# Substitutions in an antibody Fv against a Streptomyces helix-turn-helix protein

The target is a helix-turn-helix domain-containing protein from Streptomyces.

Target sequence: MARGSHRPCCTRPHPSVPRPVRVLGGYRVKASLSPTLAEVRKWPATISVPEAATALGCSKSQLYELIKRGDAPVRTLSFGRRYVVITASLVSLLEAV

Starting Fv, with VH and VL each numbered sequentially: VH: QVELVQSGAEVKKPGESLKISCKGSGYTITYPTIGWVRQAPGKGLEWMGEILLELSKIEYSPSFQGQVTISADKSISTAYLQWSSLKASDTAMYYCARVSSVSFRLHYWGQGTLVTVSS VL: DIALTQPASVSGSPGQSITISCTGTSSDIGEFVGFSWYQQHPGKAPKLMIYEVSKRPSGVSNRFSGSKSGNTASLTISGLQAEDEADYYCSSIVLSTYQLVFGGGTKLTVL

Modelled complex:
């Protein structure tokens, strides 16, 4: 699948499944899957690591590594075997950049 | 080995300004966050706030918003705590600690800076 | 009004087990998450003993254990030793504000 380097056997888009164009609230983002800050402000109080990585523009693997070291730029909580990201912390970070 | 070294003890008069420091070393991480904890004589620990050094992203505890200034100089891995006008009630031990982004644990602590404010 | 309440003091004899409680004052169960425990000897910085309710950092004796029921966290010290005499602070994250809060502290005396 998808992104900066090319992809495996399913990398070429199926003609009936083109690369998605995001449509949120009746507008098009720049053919990007990244959410806007306005969208992130409406997210639940905690979100998944992949969702946070998308908002930050980094890979989920990179964000998981930072979280495991306790050194991510956003506040997280550990629930059993998974992590969640505190949305207010993500919003605060995005406002600072 | 993460190490936090704080500036030395201070004896001040009410109304004076003060800036104390917390210098970190041994970081292997991109986004160190330094928190500040107050402990008045004979009293418990109080969370004051934190700063993410790389981006100067600051979060204050509501009780300390507007009472102190947290800042950093990322080029020397140093966080600061500053008062523009000290009060006698500011007499306390002030600790810095590295704040884990996971569950906000404080694993590494500085040695503390004793601030005494008296006439 | 959000606070963590601890008993002012507890005591025990060498070899005994003791438990220190830490109770959130909010009526909302789940308002407090990520309970940690810190040990502080006189004149020293606090030391992390337990994080994420029950996890021990490397170098902390397995005589220290943590648990939680509702908004009450508990630190249990088994096989009490003289060196365990210290102040103990719980902390937690308040979900509504994303702020770290400390309990008032508990003085443990080993008799």
């Amino acid at each position: 699948m998808a992104r900066g380097s090319h992809r495996p056997c399913c990398t070429r888009p199926h003609p009936s499944v083109p690369r998605p164009v995001r449509v949120l609230g009746g507008y098009r983002v720049k053919a990007s899957l990244s959410p806007t800050l306005a969208e992130v402000r409406k997210w639940p109080a905690t979100i998944s690591v992949p969702e946070a990585a998308t908002a930050l523009g980094c890979s989920k693997s990179q964000l998981y590594e930072l979280i495991k070291r306790g050194d991510a730029p956003v506040r997280t909580l550990s629930f059993g075997r998974r992590y969640v990201v505190i949305t207010a912390s993500l919003v605060s970070l995005l406002e600072a950049v | 080995q993460v190490e936090l070294v704080q500036s030395g003890a201070e004896v001040k008069k009410p109304g004076e300004s003060l800036k104390i420091s917390c210098k970190g070393s041994g970081y292997t991480i991109t986004y160190p966050t330094i928190g500040w904890v107050r402990q008045a004589p004979g009293k418990g620990l109080e969370w004051m706030g934190e700063i993410l050094l790389e981006l100067s992203k600051i979060e204050y505890s509501p009780s300390f918003q507007g009472q102190v200034t947290i800042s950093a100089d990322k080029s020397i891995s140093t966080a600061y705590l500053q008062w523009s006008s000290l009060k006698a009630s500011d007499t306390a031990m002030y600790y810095c600690a590295r704040v884990s982004s996971v569950s906000f644990r404080l694993h590494y602590w500085g040695q503390g800076t004793l601030v005494t404010v008296s006439s | 009004d959000i606070a963590l309440t601890q008993p002012a003091s507890v005591s025990g004899s060498p070899g005994q087990s003791i438990t220190i409680s830490c109770t959130g004052t909010s009526s909302d169960i789940g308002e407090f998450v990520g309970f940690s425990w810190y040990q502080q000897h006189p004149g020293k910085a606090p030391k992390l003993m337990i994080y994420e309710v029950s996890k021990r950092p490397s170098g902390v004796s397995n005589r220290f254990s943590g648990s939680k029921s509702g908004n009450t966290a508990s630190l249990t010290i088994s096989g009490l030793q003289a060196e365990d005499e210290a102040d103990y602070y719980c902390s937690s994250i308040v979900l509504s504000t994303y702020q770290l809060v400390f309990g008032g502290g508990t003085k443990l005396t080993v008799l």

All structures and outcomes here are predicted, and none rests on measurement.

## 1. VH Thr28→Pro / VH Ser103→Thr / VL Tyr98→Leu

Once VH Thr28→Pro / VH Ser103→Thr / VL Tyr98→Leu is introduced, the predicted interaction is essentially unaltered, and the starting design remains the running best. VH position 28 loses a marginal contact with target Arg69, while VH Thr103 preserves the backbone hydrogen bond to target Thr76. In CDR-L3, leucine still lies against target Ile86 and Ala88 but lacks tyrosine's bond to the Ala45 backbone.

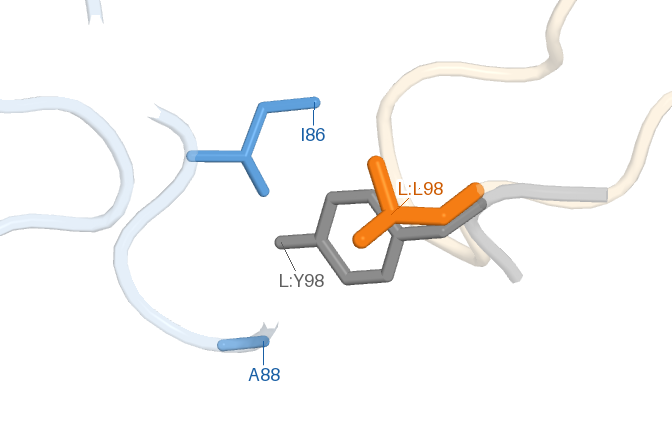
VL Tyr98→Leu, with the old side chain (gray) overlaid on the new (orange) beside target Ile86 and Ala88 (blue). Each close-up shows one of several predicted models, with close polar atoms joined by dashes; the text follows the consensus of the predictions, so the two can differ.

## 2. VH Tyr31→Lys

The binder is altered by VH Tyr31→Lys, and its predicted grip stays about as it was. This CDR-H1 tyrosine rests on target Leu66 and Pro73, whereas lysine finds no stable partner. That packing appears dispensable in this background, although tyrosine is retained.

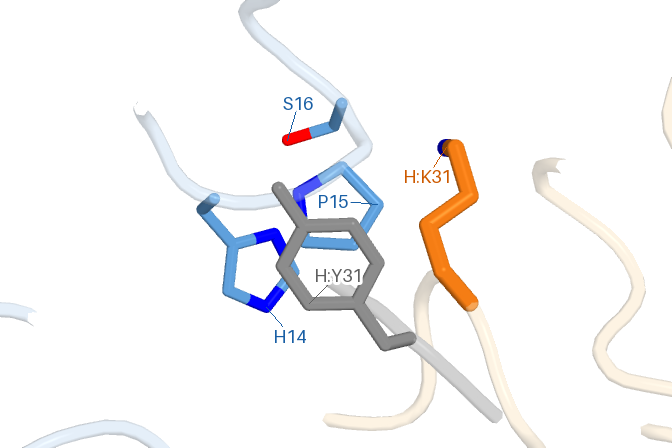
Overlay of VH Tyr31→Lys near target His14, Pro15 and Ser16.

## 3. VH Lys57→Gln

Once VH Lys57→Gln is made, the binder is expected to hold the target about as tightly as the running best does. In CDR-H2, glutamine keeps the contact with target Leu93 but not Ser92, suggesting that positive charge is unnecessary here. The substitution is not kept.

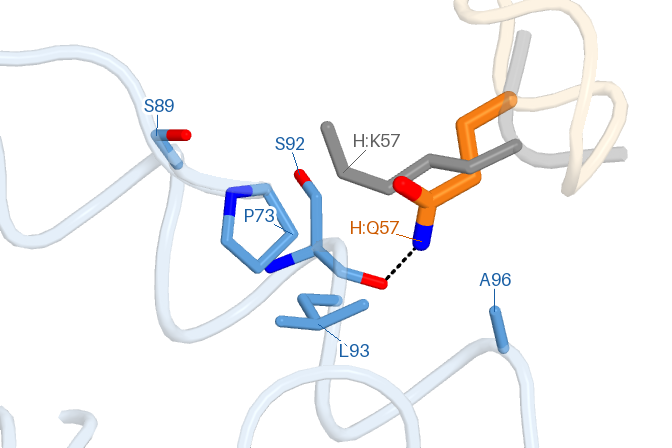
VH Lys57→Gln beside target Ser92, Leu93 and Ala96.

## 4. VH Leu52→Pro

The VH Leu52→Pro variant roughly keeps its predicted affinity and is set aside. Proline gives up a CDR-H2 contact with target Pro73. New contacts elsewhere, including VL Ile93 and VL Tyr98 against target Leu77, may compensate.

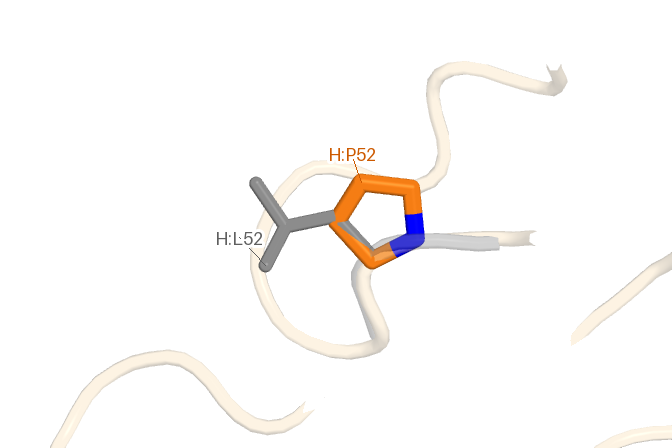
Overlay of VH Leu52→Pro, with no target residue close enough to draw.

## 5. VL Gln99→Glu

VL Gln99→Glu, in CDR-L3, strengthens predicted binding and gives the new running best. Neither side chain makes lasting contact with the target, so local contacts do not explain the gain. Elsewhere, target Asp71 exchanges its salt bridge with VH Arg98 for hydrogen bonds to the backbones of VH Thr30 and VH Tyr31. The added negative charge might also suit the arginine-rich target at longer range.

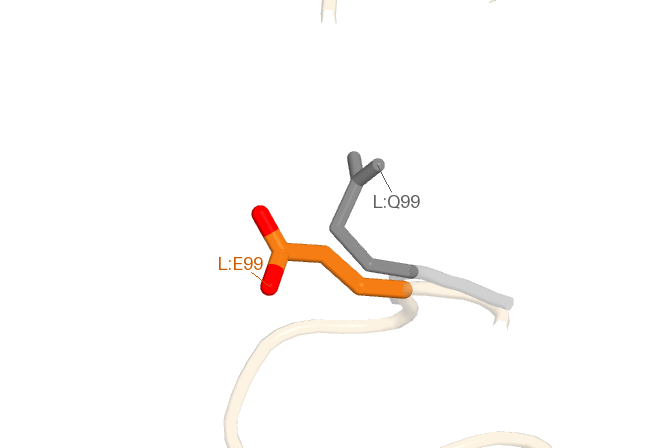
Overlay of VL Gln99→Glu, with no target residue near enough to show.

## 6. VH Ser101→Val / VH Val102→Tyr / VL Leu95→Gly

Once VH Ser101→Val / VH Val102→Tyr / VL Leu95→Gly is introduced, the predicted interaction weakens sharply, and the design is dropped. Previously, VH Ser101 in CDR-H3 bonds to the target backbone at Gly70, Ala72 and Thr76, VH Val102 sits against target Ile67 and Tyr83, and VL Leu95 grazes target Leu77 and Phe79. The variant cannot be placed reliably on the target. Hydroxyl loss and crowding are plausible causes, but no substitution is isolated.

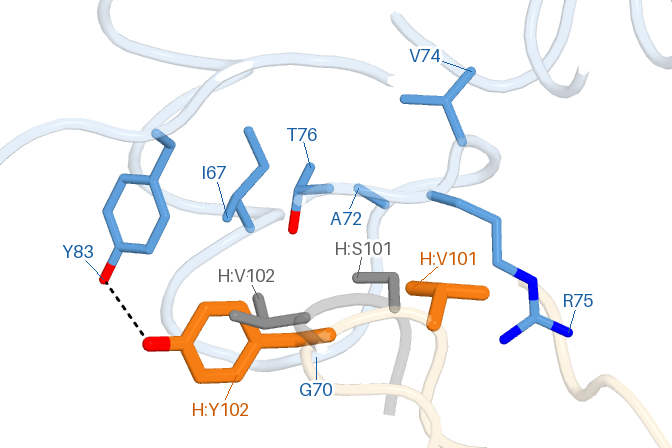
VH Ser101→Val / VH Val102→Tyr among target Ile67, Gly70, Ala72, Thr76 and Tyr83.

## 7. VH Ile29→Tyr

The binder receives VH Ile29→Tyr, and its modelled grip is largely unchanged. Both side chains lean on target Asp71 from CDR-H1, so the larger ring apparently adds little. Isoleucine stays.

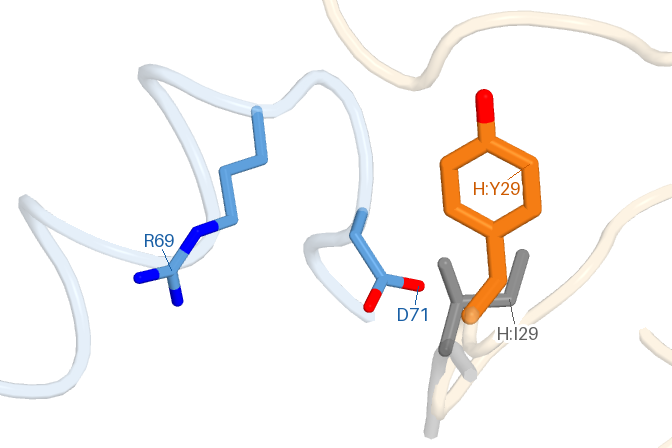
VH Ile29→Tyr beside target Arg69 and Asp71.

## 8. VH Tyr31→Met

With VH Tyr31→Met, the binder is expected to grip more loosely than the running best, which stands. Tyrosine now contacts target Cys10, Asp71, Ala72 and Pro73, while methionine reaches only Thr11 and Pro73. The CDR-H1 backbone bonds to target Asp71 vanish, and the VH Arg98 salt bridge returns. The starting design lacks those backbone bonds, which may explain why it tolerates lysine here.

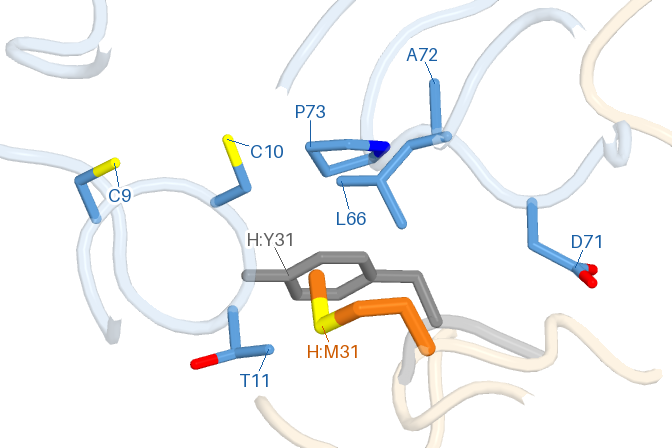
VH Tyr31→Met among target Cys10, Thr11, Asp71, Ala72 and Pro73.

## 9. VH Val102→Asn

The VH Val102→Asn variant gains predicted affinity and becomes the running best. Asparagine preserves valine's packing against target Ile67 and Tyr83 and adds hydrogen bonds to Thr76 and Ser78. A compact amide probably suits this site because the target strand presents hydroxyl-bearing residues beside a nonpolar surface.

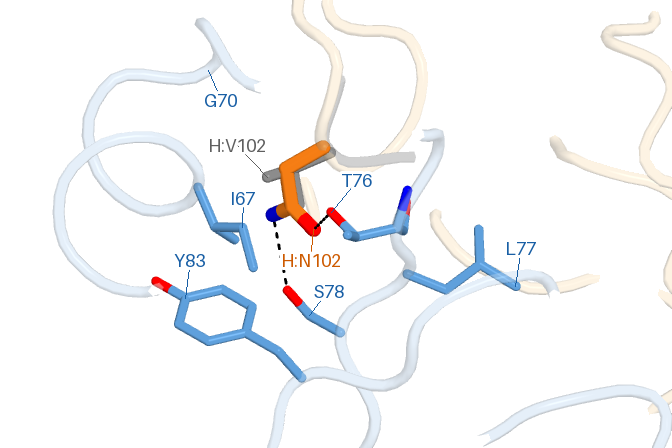
VH Val102→Asn among target Ile67, Thr76, Ser78 and Tyr83.

## 10. VH Ile29→Gly / VH Thr30→Lys / VH Thr33→Ile

VH Ile29→Gly / VH Thr30→Lys / VH Thr33→Ile, all in CDR-H1, weakens predicted binding and is not carried forward. Lysine reaches target Arg7 and keeps the backbone bond to Asp71, but loses threonine's side-chain bond to it. The glycine and the new isoleucine only brush target Asp71 and Arg75, respectively. VH Asn102 also trades its bond to target Thr76 for bonds to the Ile67 and Lys68 backbones. Disturbance of CDR-H3 may therefore contribute, although no single substitution can be blamed.

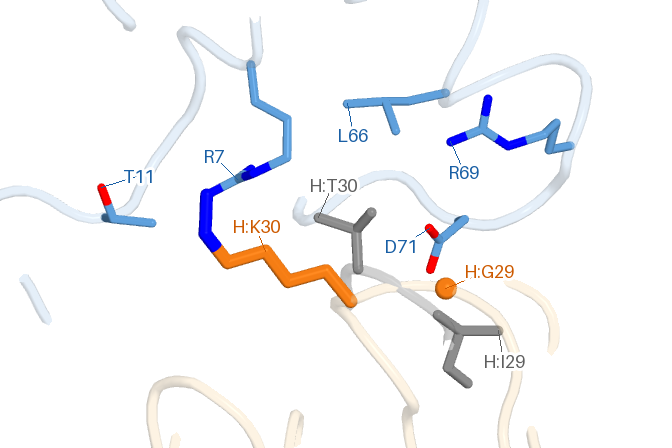
VH Ile29→Gly / VH Thr30→Lys near target Arg7, Arg69 and Asp71.

## 11. VL Tyr98→His

Once VL Tyr98→His is introduced, the computed interaction persists at about the same strength. Tyrosine lies against target Thr46, Leu77 and Ile86, whereas histidine hydrogen-bonds to target Arg75 and touches Ala88 and Ser89. The exchange of packing for polar contacts appears even, and tyrosine is retained.

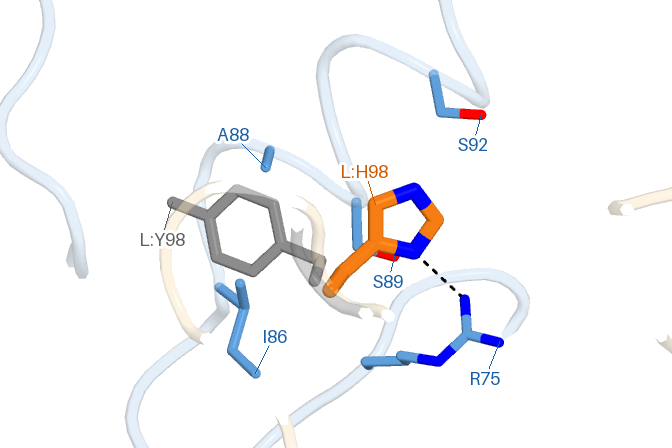
Overlay of VL Tyr98→His near target Arg75, Ile86, Ala88 and Ser89.

## 12. VH Thr30→Lys / VH Leu55→Tyr / VH Phe104→Ser

The binder is altered by VH Thr30→Lys / VH Leu55→Tyr / VH Phe104→Ser. Its predicted grip tightens, making this the running best. In CDR-H2, tyrosine extends leucine's contact with target Leu93 to Val97. In CDR-H3, serine hydrogen-bonds to target Arg75, against which phenylalanine only packs. Lysine retains just the backbone bond to target Asp71. Broader hydrophobic coverage and the new polar bond could each help, but their effects cannot be separated.

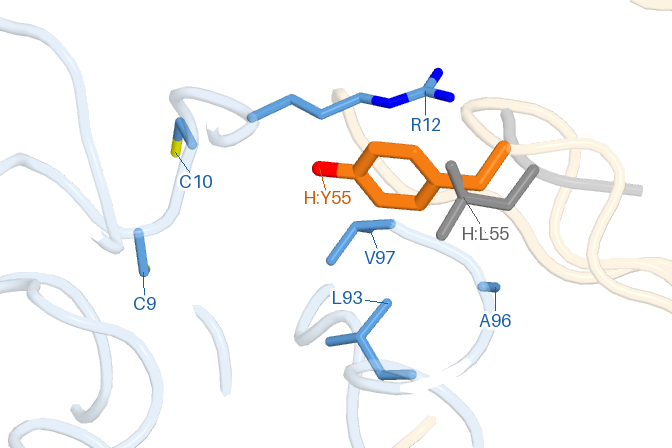
VH Leu55→Tyr beside target Leu93, Ala96 and Val97.

## 13. VH Ser101→Glu

Once VH Ser101→Glu is made, the binder is expected to grip far more loosely than the running best, so serine stays. The serine hydroxyl bonds to the backbone of target Gly70, Asp71 and Ala72, while its main chain pairs with Gly70 and Thr76. Glutamate keeps only the Thr76 pairing. A longer, negatively charged side chain probably fits poorly in a loop that offers backbone carbonyls and an aspartate.

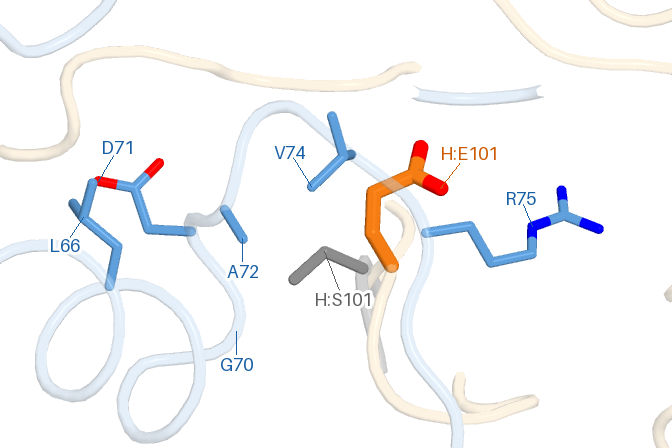
VH Ser101→Glu beside target Gly70, Asp71 and Ala72.

## 14. VH Ser101→Met

The VH Ser101→Met variant loses predicted affinity and is discarded. Methionine maintains main-chain pairing with target Gly70 and Thr76 and lies against Ala72, Val74 and Arg75, which may explain why it costs less than glutamate. That packing apparently cannot replace the hydroxyl's bonds to the target loop.

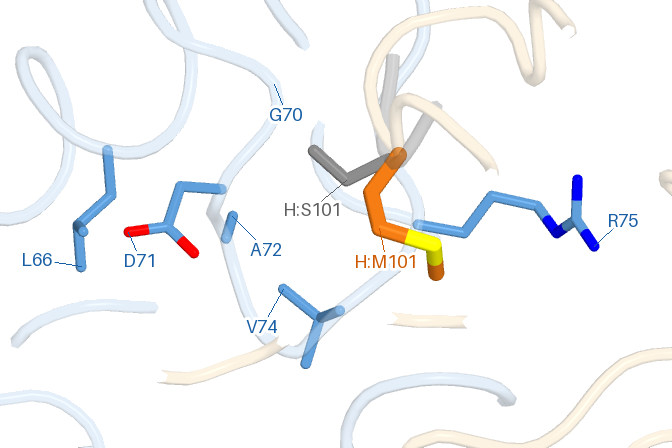
VH Ser101→Met among target Gly70, Ala72, Val74 and Arg75.

## 15. VH Tyr55→Gln

VH Tyr55→Gln, in CDR-H2, greatly weakens predicted binding and is not kept. Glutamine touches target Leu93 and Ala96 but loses Val97. The binder shifts on the target, and CDR-H1 loses contacts with target Cys9 and Leu66, along with the VH Lys30 bond to Asp71. A polar amide seems to anchor this hydrophobic patch poorly.

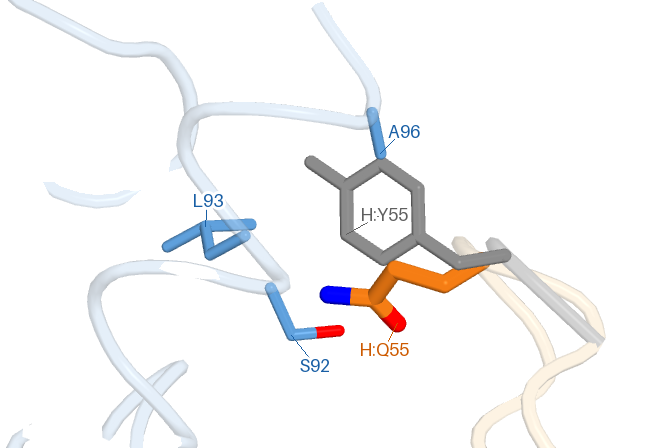
Overlay of VH Tyr55→Gln near target Ser92, Leu93 and Ala96.

## 16. VH Tyr55→Glu

Once VH Tyr55→Glu is introduced, the predicted interaction weakens greatly, and tyrosine stays. Glutamate contacts only target Ala96, leaving both Leu93 and Val97, probably because a carboxylate is costly to hold against nonpolar side chains. The binder again moves and loses the same CDR-H1 contacts. A restored salt bridge between VH Arg98 and target Asp71 does not make up the loss.

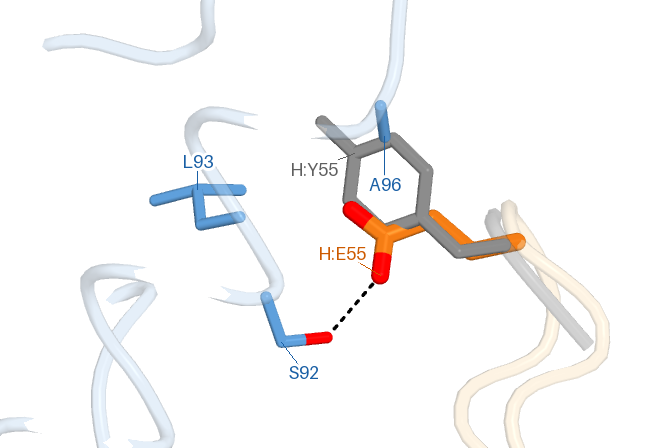
Overlay of VH Tyr55→Glu near target Ser92, Leu93 and Ala96.

## Final design and target preferences

Design 12 is the overall best, with predicted binding far stronger than that of the starting Fv. It carries VH Thr30→Lys / VH Leu55→Tyr / VH Val102→Asn / VH Phe104→Ser / VL Gln99→Glu.

Final sequence: VH: QVELVQSGAEVKKPGESLKISCKGSGYTIKYPTIGWVRQAPGKGLEWMGEILLEYSKIEYSPSFQGQVTISADKSISTAYLQWSSLKASDTAMYYCARVSSNSSRLHYWGQGTLVTVSS VL: DIALTQPASVSGSPGQSITISCTGTSSDIGEFVGFSWYQQHPGKAPKLMIYEVSKRPSGVSNRFSGSKSGNTASLTISGLQAEDEADYYCSSIVLSTYELVFGGGTKLTVL

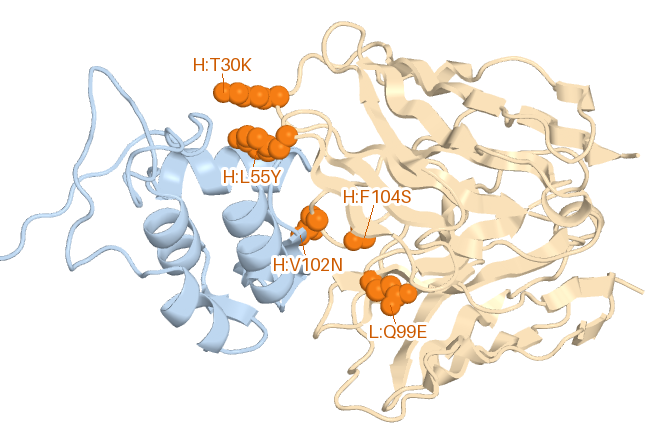
The final complex, with the target pale blue, the binder pale orange and side chains that differ from the start as orange spheres.

The predictions favor a CDR-H3 that pairs its backbone with target Gly70 and Thr76 and presents compact polar side chains. These are serine at VH 101 for the target's Gly70–Ala72 loop and asparagine at VH 102 for target Thr76 and Ser78. Serine at VH 104, which joins VH Glu50 at target Arg75, fits this pattern but is not tested alone.

Around that center, they favor a large hydrophobic or aromatic residue at VH 55, with tyrosine covering target Leu93 and Val97. They also favor glutamate at VL 99, despite its lack of steady contact, and tyrosine over methionine at VH 31 once the CDR-H1 backbone engages target Asp71. VH 29, 52 and 57 and VL 98 tolerate the single substitutions tried.

The predictions argue against bulk or negative charge at VH 101, glutamine or glutamate at VH 55, and changes that pull the CDR-H1 backbone away from target Asp71, even when a salt bridge forms in exchange.